# Antibody substitutions against a Tsarbombavirus transcription factor

On one helix of this target, a methionine sits a single turn before a lysine and an arginine. A binder here meets a greasy side chain and positive charge side by side. The target is a transcription factor from an unclassified Tsarbombavirus, and the sequence shown may be only one domain of it.

Target: MAKTGWENYDLETEMSKCNTAQLLMLFKREDDKYSAECGKFVQLHAHLTDAGKAEMEAKCKSLDEGRQRIALRIAELLTKTK

The binder is an antibody Fv, a heavy chain (HC) paired with a light chain (LC), each numbered sequentially from its first residue. Binder residues carry the label HC or LC.

Starting design: VH: QVQLQESGAEVMKPGASVKISCKATGYNFNSYYMEWMKQRPGGGLEYIGEIFPATGTAYYNEKFKGKATFTADTSSNTAYMQLSSLTSEDSAVYYCARTLGADRYWGQGTTLTVSS VL: DIELTQSPATLSVTPGDSVSLSCRASQSVVLGLHWYQQKSHEPPRLLIKYAFSLESGIPSRFSGSGSGTDFTLSINSVETEDFGMYFCGQNFDFPFTFGGGTKLEIK

Modelled complex:
């Protein structure tokens, strides 16, 4: 599996340092990255080899999972105090 | 519209340190990475690293660890890069850029000259 | 680090000529290759992202092709405002890297 620039990024450590407001900014960052990198996937998909498709899919899955982890952390924080 | 205003040109002696600023307007400073790039005479561009202002988390190209240090001041929407222990190899134009994926909005560049 | 090798180093052309600039990556960057234009005393400007996707506001005489390791920027019928430096850059793998550039100059 090819290493991507995003895989050098330690999202768990960054999230652990964040309050709720910072987590919202982090979510916006990762959501915007996902949209920018993966929103054109249909266009890019048609121009890729099978290996290239697999690499793009892995990158997009990683970005999506990161967004979901942040969203879950926010939801946990907001519901835990109520 | 996105605008990035860098601090003015610097002339420094070897061994000194310098701090270059990049003031952002036209977007939410806290929500985007700020990248830093070096361009030597003759045109080569090098990625130094990036900082996420909302959390202060920075990522450095290994080549520049120990040379460059990033900070951000969210109250003034200004990113900073400090270069330490300057040598003639540090003479270059330095750019900040706001990035999202492949999209970069570049500052005007800061020329650093290190001469003995 | 992924090295990007641009060729030729310099192209001398007359307005109206069509040209192709090459960028070769030391390992596959899939479609994570982008093209920038830089004029004297200005920061780079994004022309083409993801090998072929033309950035908004960029004239259609610019086009890009390639994937993996071999990429080409084409300018159909060069205009006087097109002279300057052209760089390729990759954001597929960290650290992000750039090519050495191709200078497009008037003959």
């Amino acid at each position: 599996m090819a290493k991507t620039g995003w895989e050098n990024y330690d999202l768990e450590t960054e999230m652990s340092k964040c309050n709720t407001a910072q987590l919202l900014m982090l979510f916006k960052r990762e959501d915007d990255k996902y949209s920018a990198e993966c929103g054109k996937f249909v266009q890019l998909h048609a121009h890729l080899t099978d290996a290239g498709k697999a690499e793009m899919e892995a990158k997009c899955k990683s970005l999506d999972e990161g967004r979901q982890r942040i969203a879950l952390r926010i939801a946990e924080l907001l519901t835990k105090t109520k | 519209q996105v605008q990035l205003q860098e601090s003015g040109a610097e002339v420094m002696k070897p061994g000194a340190s310098v701090k270059i600023s990049c003031k952002a307007t036209g977007y939410n400073f806290n929500s985007y990475y700020m990248e830093w790039m070096k361009q030597r005479p003759g045109g080569g561009l090098e990625y130094i690293g990036e900082i996420f202002p909302a959390t202060g988390t920075a990522y450095y190209n290994e080549k520049f660890k120990g040379k460059a240090t990033f900070t951000a001041d969210t109250s003034s929407n200004t990113a900073y890069m400090q270069l330490s222990s300057l040598t003639s190899e540090d003479s270059a134009v330095y750019y900040c850029a706001r990035t999202l994926g492949a999209d970069r909005y570049w500052g005007q560049g800061t020329t650093l000259t290190v001469s003995s | 680090d992924i090295e990007l090798t641009q060729s030729p180093a310099t192209l001398s052309v007359t307005p109206g000529d069509s040209v192709s600039l090459s960028c070769r990556a030391s390992q596959s960057v899939v479609l994570g290759l982008h093209w920038y234009q830089q004029k004297s005393h200005e920061p780079p400007r994004l022309l083409i992202k993801y090998a072929f996707s033309l950035e908004s506001g960029i004239p259609s005489r610019f086009s890009g092709s390639g994937s993996g390791t071999d990429f080409t920027l084409s300018i159909n019928s060069v205009e006087t405002e097109d002279f300057g430096m052209y760089f390729c850059g990759q954001n597929f793998d960290f650290p992000f890297t750039f090519g050495g550039g191709t200078k497009l100059e008037i003959k």

The methionine is Met25, followed by Lys28 and Arg29. In the starting complex, HC Phe52 lies against Met25, Leu26 and Arg29, while HC Thr55 and HC Thr57 hydrogen-bond to the target's Glu14. The light chain covers another patch, around target residues Glu37, Leu44 and Glu55.

Structures and outcomes alike are computed, not measured: each effect reflects how a structure prediction model rates the interface. Each candidate is compared with the parent sequence, the best design so far, and replaces it only if it is predicted to be better.

## LC Phe92Thr

The first candidate carries the substitution LC Phe92Thr in CDR-L3, and it is expected to hurt. The parent sequence stays. In the parent, the LC Phe92 ring rests on target Glu55. With threonine, the model settles on no dependable placement, so there are no new contacts to compare. Threonine is smaller and has no aromatic ring, so lost contact surface is a plausible reason.

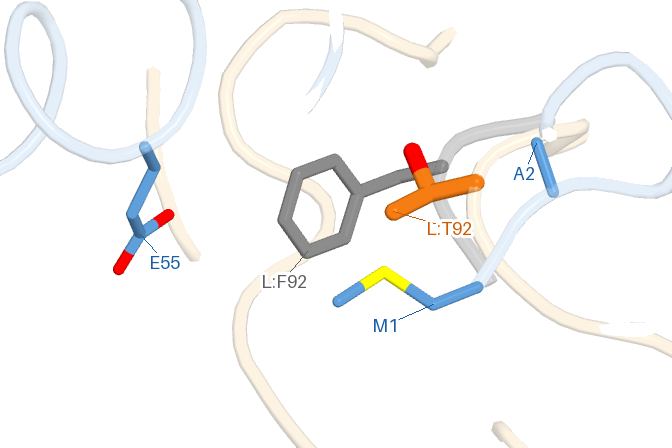
Close-up of LC Phe92Thr, with the old side chain in gray, the new one in orange and target residues Met1, Ala2 and Glu55 in blue. Each close-up shows one of several predicted models, with close polar atoms joined by dashes; some don't hold up in repeat predictions, and the text doesn't count them.

## LC Val30Asn

LC Val30Asn, in CDR-L1, brings a large predicted loss, and the parent sequence is kept. LC Val30 also sits against target Glu55, so it shares a neighbor with LC Phe92. The asparagine version gives no pose that can be trusted. Asparagine is close to valine in size but polar, which suggests that this spot prefers a nonpolar side chain.

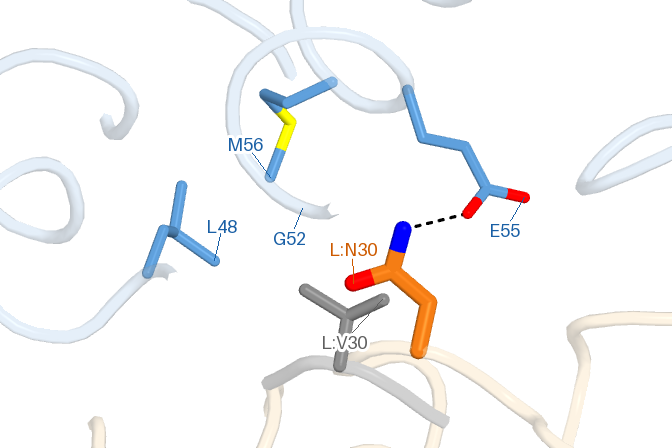
Close-up of LC Val30Asn with target residues Leu48, Gly52, Glu55 and Met56.

## HC Tyr33Ser

In CDR-H1, HC Tyr33Ser is predicted to be helpful, a plain gain, and it becomes the new parent sequence. HC Tyr33 packs against target Arg29, whereas serine makes only marginal contact with it. The gains appear elsewhere: HC Thr55 now packs on Cys18, HC Tyr59 hydrogen-bonds to the backbone of Asp10, and LC Ser53 hydrogen-bonds to Lys40. HC Thr57 loses its hydrogen bond to Glu14. Perhaps the smaller side chain lets the neighboring loops settle more closely.

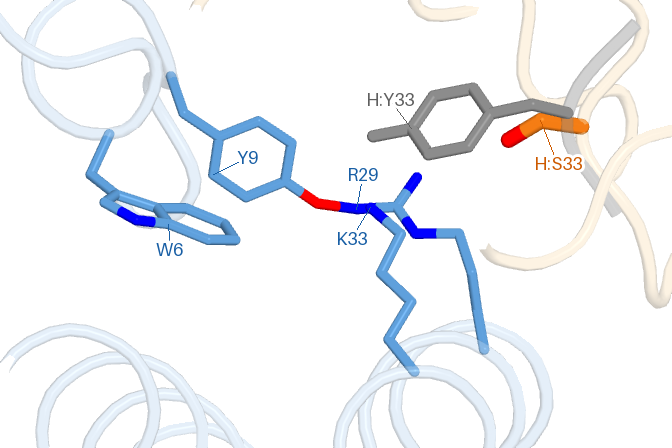
Close-up of HC Tyr33Ser with target residues Trp6, Tyr9, Arg29 and Lys33.

## HC Phe52Lys

HC Phe52Lys, in CDR-H2, is predicted to be very harmful and is not carried forward. In the parent, HC Phe52 covers target residues Met25, Leu26 and Arg29. With lysine, the complex is no longer placed with confidence. A charged, flexible chain is probably a poor substitute for an aromatic ring against Met25 and Leu26.

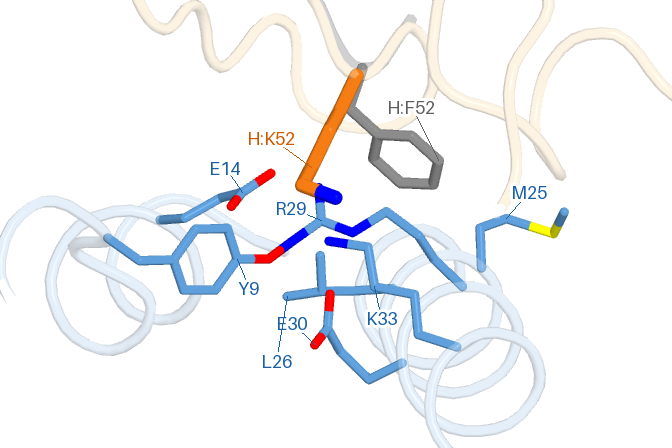
Close-up of HC Phe52Lys, laid onto the earlier design's pose, with target residues Tyr9, Glu14, Met25, Leu26, Arg29, Glu30 and Lys33.

## HC Phe52Trp

At the same position, HC Phe52Trp keeps an aromatic ring but is still expected to hurt, though less severely than lysine. The parent sequence stands. Tryptophan holds on to Met25, Leu26 and Arg29 and adds Cys18, and HC Asn30 gains contact with Met25. In exchange, HC Ala54 no longer packs on Met25, HC Thr55 loses both its hydrogen bond to Glu14 and its contact with Cys18, and LC Lys49 comes near the like-charged Lys40. The larger ring may be crowding its neighbors in the loop.

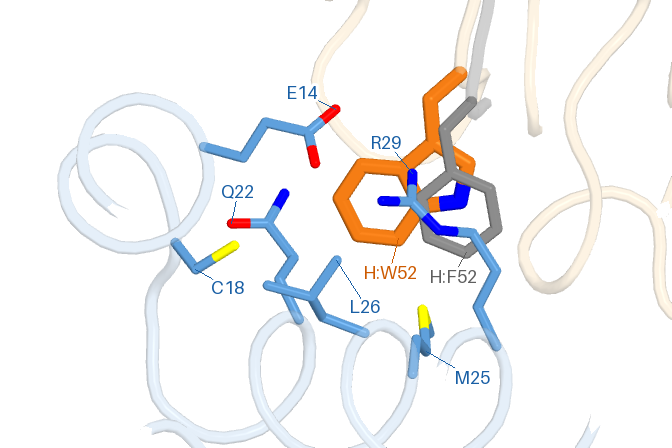
Close-up of HC Phe52Trp with target residues Glu14, Cys18, Gln22, Met25, Leu26 and Arg29.

## LC Leu31Met

LC Leu31Met, in CDR-L1, is predicted to be harmless, with no clear change either way, so the parent sequence is retained. Leucine and methionine both pack on target Leu44 and Leu48. The two side chains are nonpolar and of similar bulk, which fits the flat result.

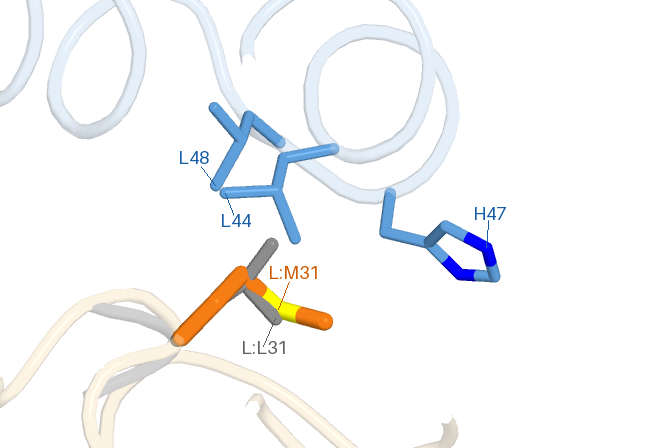
Close-up of LC Leu31Met with target residues Leu44, His47 and Leu48.

## HC Tyr59His

HC Tyr59His, in CDR-H2, leaves the prediction about where it was and is not adopted. HC Tyr59 packs on target Tyr9 and hydrogen-bonds to both Glu14 and the backbone of Asp10. Histidine keeps only the packing on Tyr9, while LC Phe92 gains a backbone-to-backbone hydrogen bond with Gly5. Histidine is also aromatic, and the contact it preserves with Tyr9 may be enough to hold the prediction level.

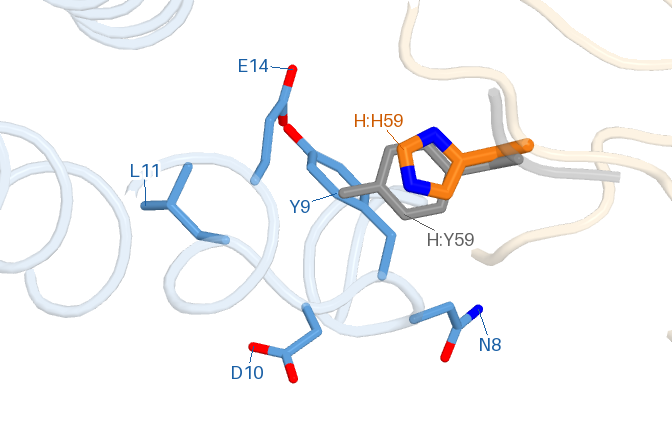
Close-up of HC Tyr59His with target residues Asn8, Tyr9, Asp10, Leu11 and Glu14.

## HC Ala54Ser

HC Ala54Ser, also in CDR-H2, is a small chemical change with a plain predicted loss. The parent sequence remains in place. The position's own contacts are the same before and after: a hydrogen bond from the binder's backbone to target Gln22, and packing on Met25. Elsewhere, HC Thr55 loses Cys18, while the backbone of LC Phe92 gains a hydrogen bond to Lys59. These contacts do not fully explain the loss, although a polar hydroxyl beside Met25 may be less welcome than a plain methyl group.

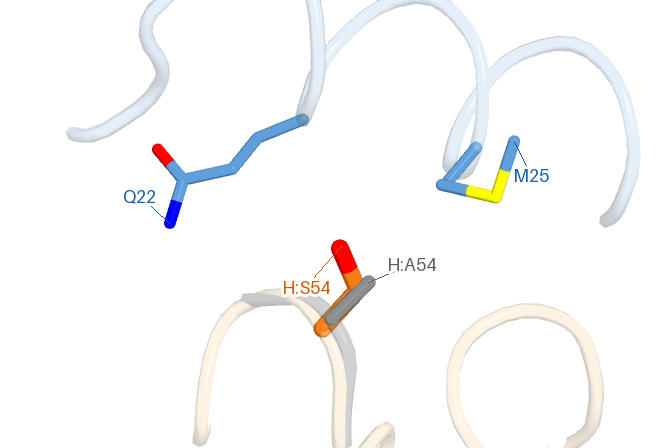
Close-up of HC Ala54Ser with target residues Gln22 and Met25.

## HC Phe52Asp

HC Phe52Asp brings another large predicted loss at this position, and the parent sequence is unchanged. Aspartate could in principle attract target Arg29, yet the model finds no convincing pose. Since lysine and aspartate carry opposite charges and both fail badly in the prediction, the likelier common cause is the loss of the nonpolar ring against Met25 and Leu26.

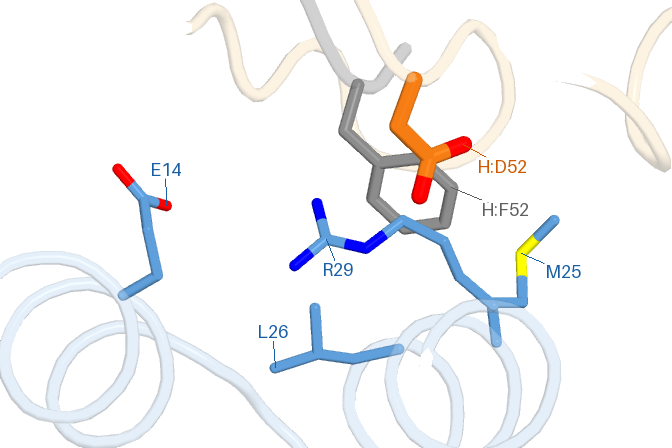
Close-up of HC Phe52Asp with target residues Glu14, Met25, Leu26 and Arg29.

## HC Asn30Ser

HC Asn30Ser, in CDR-H1, is predicted to be harmless and is not carried forward. Both asparagine and serine only graze target Met25. The one listed difference is distant: HC Leu100 no longer packs on Lys33. A side chain with so little contact probably has little influence here.

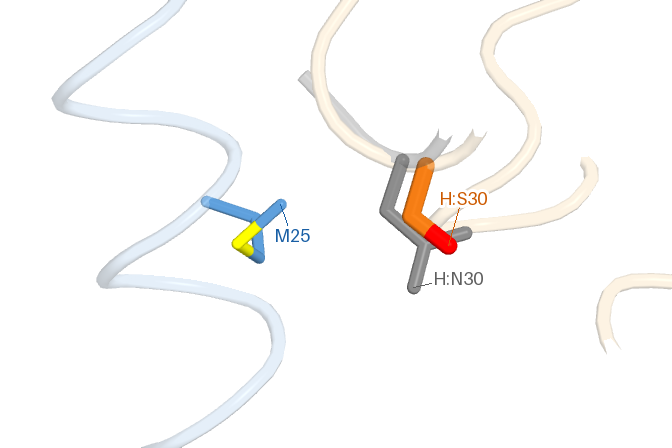
Close-up of HC Asn30Ser with target residue Met25.

## LC Val30His

LC Val30His returns to CDR-L1 and is expected to hurt badly, so the parent sequence stays. LC Val30 now touches target Gly52, Glu55 and Met56, but histidine keeps only Glu55. The whole pose shifts, and on the heavy chain the backbone of HC Ala54 loses its hydrogen bond to Gln22 and HC Thr55 loses its bond to Glu14. Like asparagine before it, histidine is more polar than valine, which again points to a preference for a nonpolar side chain.

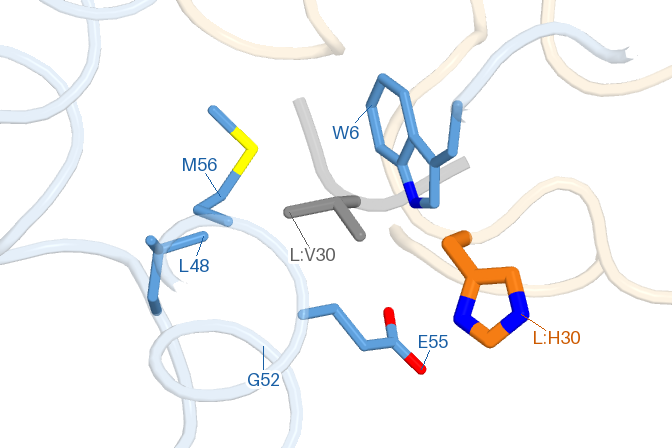
Close-up of LC Val30His with target residues Trp6, Leu48, Gly52, Glu55 and Met56.

## HC Thr57Tyr

In CDR-H2, HC Thr57Tyr is a predicted gain of plain size, and this candidate becomes the parent sequence. Threonine packs only on target Glu14, while tyrosine spreads over Thr13, Glu14 and Lys17. The backbone of LC Phe92 also gains a hydrogen bond to Lys59, though HC Tyr59 gives up its bond to the backbone of Asp10. The greater reach of tyrosine is the simplest explanation.

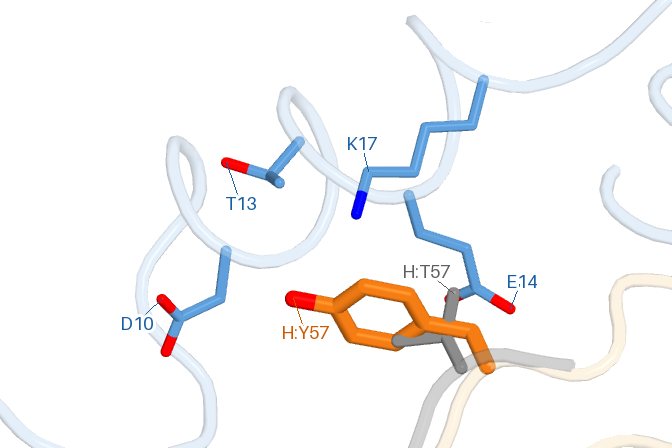
Close-up of HC Thr57Tyr with target residues Asp10, Thr13, Glu14 and Lys17.

## LC Asn91Arg with LC Phe92Ile

Two neighboring CDR-L3 substitutions, LC Asn91Arg and LC Phe92Ile, are made together, and the pair is predicted to be very harmful. The parent sequence is kept. There, LC Asn91 hydrogen-bonds to target Glu37, while LC Phe92 packs on Lys59 and bonds to it through its backbone. The paired variant yields no reliable pose. Arginine is much bulkier than asparagine and isoleucine lacks a ring, but the loss cannot be divided between them.

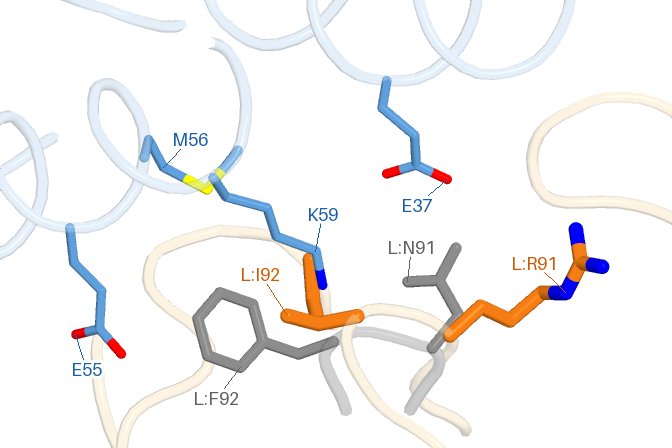
Close-up of LC Phe92Ile and LC Asn91Arg, laid onto the earlier design's pose, with target residues Glu37, Glu55, Met56 and Lys59.

## HC Ser31Glu

HC Ser31Glu, in CDR-H1, makes no clear difference to the prediction, and the parent sequence holds. Serine only brushes target Met25, whereas glutamate packs on both Met25 and Lys28. The negative charge suits Lys28, but any benefit seems too small to register by itself.

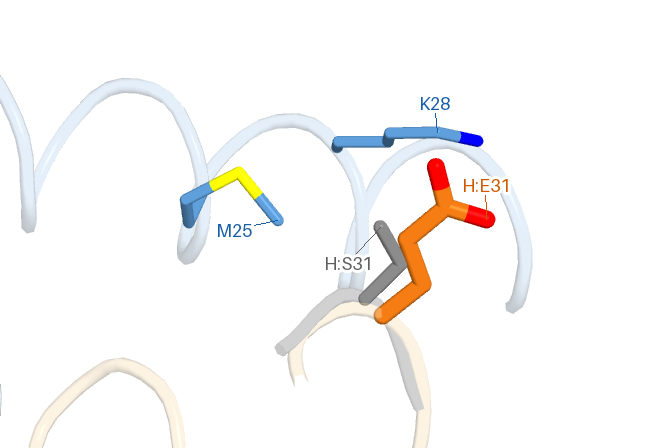
Close-up of HC Ser31Glu with target residues Met25 and Lys28.

## HC Phe52Asn with LC Phe92Tyr

This candidate joins HC Phe52Asn to LC Phe92Tyr, one substitution on each chain, and a large predicted loss follows. Neither is carried forward. The parent's HC Phe52 packs on target Met25, Leu26 and Arg29, and its LC Phe92 on Lys59. No trustworthy pose remains for either replacement. Polar asparagine would be expected to fare poorly against Met25 and Leu26, as lysine and aspartate do, but the part played by LC Phe92Tyr stays unknown.

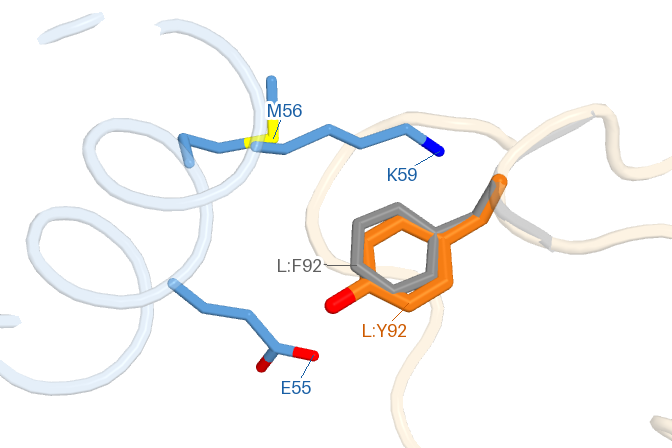
Close-up of LC Phe92Tyr, laid onto the earlier design's pose, with target residues Glu55, Met56 and Lys59.

## HC Tyr59His, with HC Tyr57 in the parent

HC Tyr59His is tried again now that HC Tyr57 is its neighbor, and once more it is predicted to be harmless. The parent sequence does not change. Tyrosine here hydrogen-bonds to target Glu14; histidine instead bonds to and packs on Asp10, while LC Asn91 loses its bond to Glu37. Both side chains are aromatic and can hydrogen-bond, which may be why the exchange costs so little.

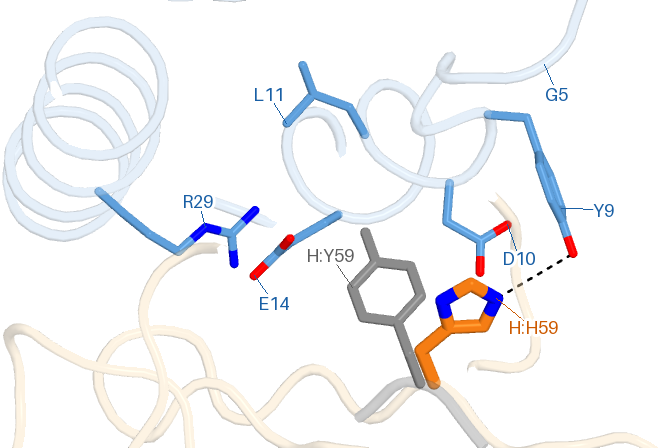
Close-up of HC Tyr59His with target residues Gly5, Tyr9, Asp10, Leu11, Glu14 and Arg29.

## HC Ser31Glu with LC Phe94Leu

HC Ser31Glu comes back, this time combined with LC Phe94Leu in CDR-L3. Together they are expected to help, a plain gain, and the pair enters the parent sequence. HC Glu31 again packs on target Met25 and Lys28. LC Phe94 touches Gly5 and Trp6, while leucine packs on Trp6, Asn8 and Tyr9 and its backbone hydrogen-bonds to Asn8. HC Tyr57 also gains Tyr9 and Asp10. Since HC Ser31Glu alone has no clear effect on this same parent, the gain may come from LC Phe94Leu or from the combination; LC Phe94Leu is not tested alone.

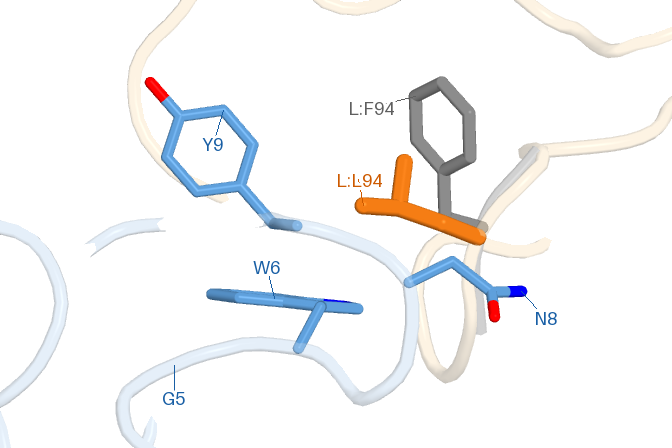
Close-up of LC Phe94Leu with target residues Gly5, Trp6, Asn8 and Tyr9.

## HC Tyr57Phe

HC Tyr57Phe removes a single hydroxyl group in CDR-H2 and is predicted to be harmful, a plain loss. The parent sequence stays. Tyrosine packs on target Tyr9, Asp10, Thr13 and Glu14; phenylalanine keeps only Thr13 and Glu14, and LC Leu94 loses Asn8. The polar hydroxyl seems to suit this mixed surface, although no hydrogen bond from it is listed.

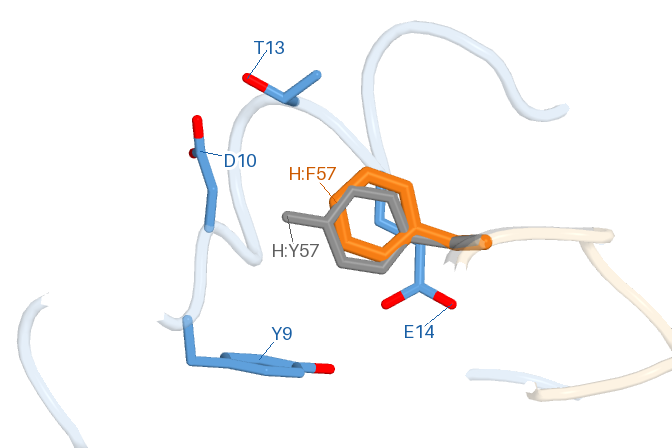
Close-up of HC Tyr57Phe with target residues Tyr9, Asp10, Thr13 and Glu14.

## The final design

The best design overall carries HC Ser31Glu, HC Tyr33Ser, HC Thr57Tyr and LC Phe94Leu. It is predicted to be far better than the starting design, and its modelled interface is a confident one. Whether it binds in reality is unknown.

Final design: VH: QVQLQESGAEVMKPGASVKISCKATGYNFNEYSMEWMKQRPGGGLEYIGEIFPATGYAYYNEKFKGKATFTADTSSNTAYMQLSSLTSEDSAVYYCARTLGADRYWGQGTTLTVSS VL: DIELTQSPATLSVTPGDSVSLSCRASQSVVLGLHWYQQKSHEPPRLLIKYAFSLESGIPSRFSGSGSGTDFTLSINSVETEDFGMYFCGQNFDLPFTFGGGTKLEIK

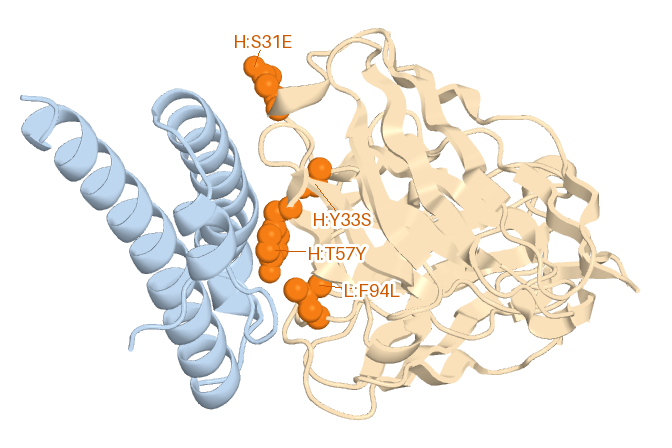
The whole final complex, with the target in pale blue, the binder in pale orange and the side chains that differ from the start as orange spheres.

## What this target wants from a binder

The predictions favor a phenylalanine at HC 52, set against Met25, Leu26 and Arg29. Charged replacements there are predicted to be very harmful, and even tryptophan costs something. Beside it, HC 54 favors alanine over serine.

HC 57 favors tyrosine, which reaches across Thr13 and Glu14 and, in the final design, Tyr9 and Asp10. Both the ring and the hydroxyl appear to matter, since threonine and phenylalanine each rank lower. HC 33 favors serine over tyrosine, so filling every position with a large side chain is not the aim.

On the light chain, position 30 favors small, nonpolar valine near Glu55 and Met56; polar asparagine and histidine are both best avoided. Position 92 favors phenylalanine over threonine, while isoleucine and tyrosine were tried only alongside other substitutions and remain unresolved. Leucine at LC 94 looks promising against Trp6, Asn8 and Tyr9, with the caveat that it arrived together with HC Glu31.

Other positions are more tolerant in the predictions: LC 31 accepts leucine or methionine, HC 59 tyrosine or histidine, and HC 30 asparagine or serine. Several contacts in the final model, such as LC Tyr50 with Glu37 and HC Leu100 with Asp32 and Lys33, were never varied, so their importance is still open.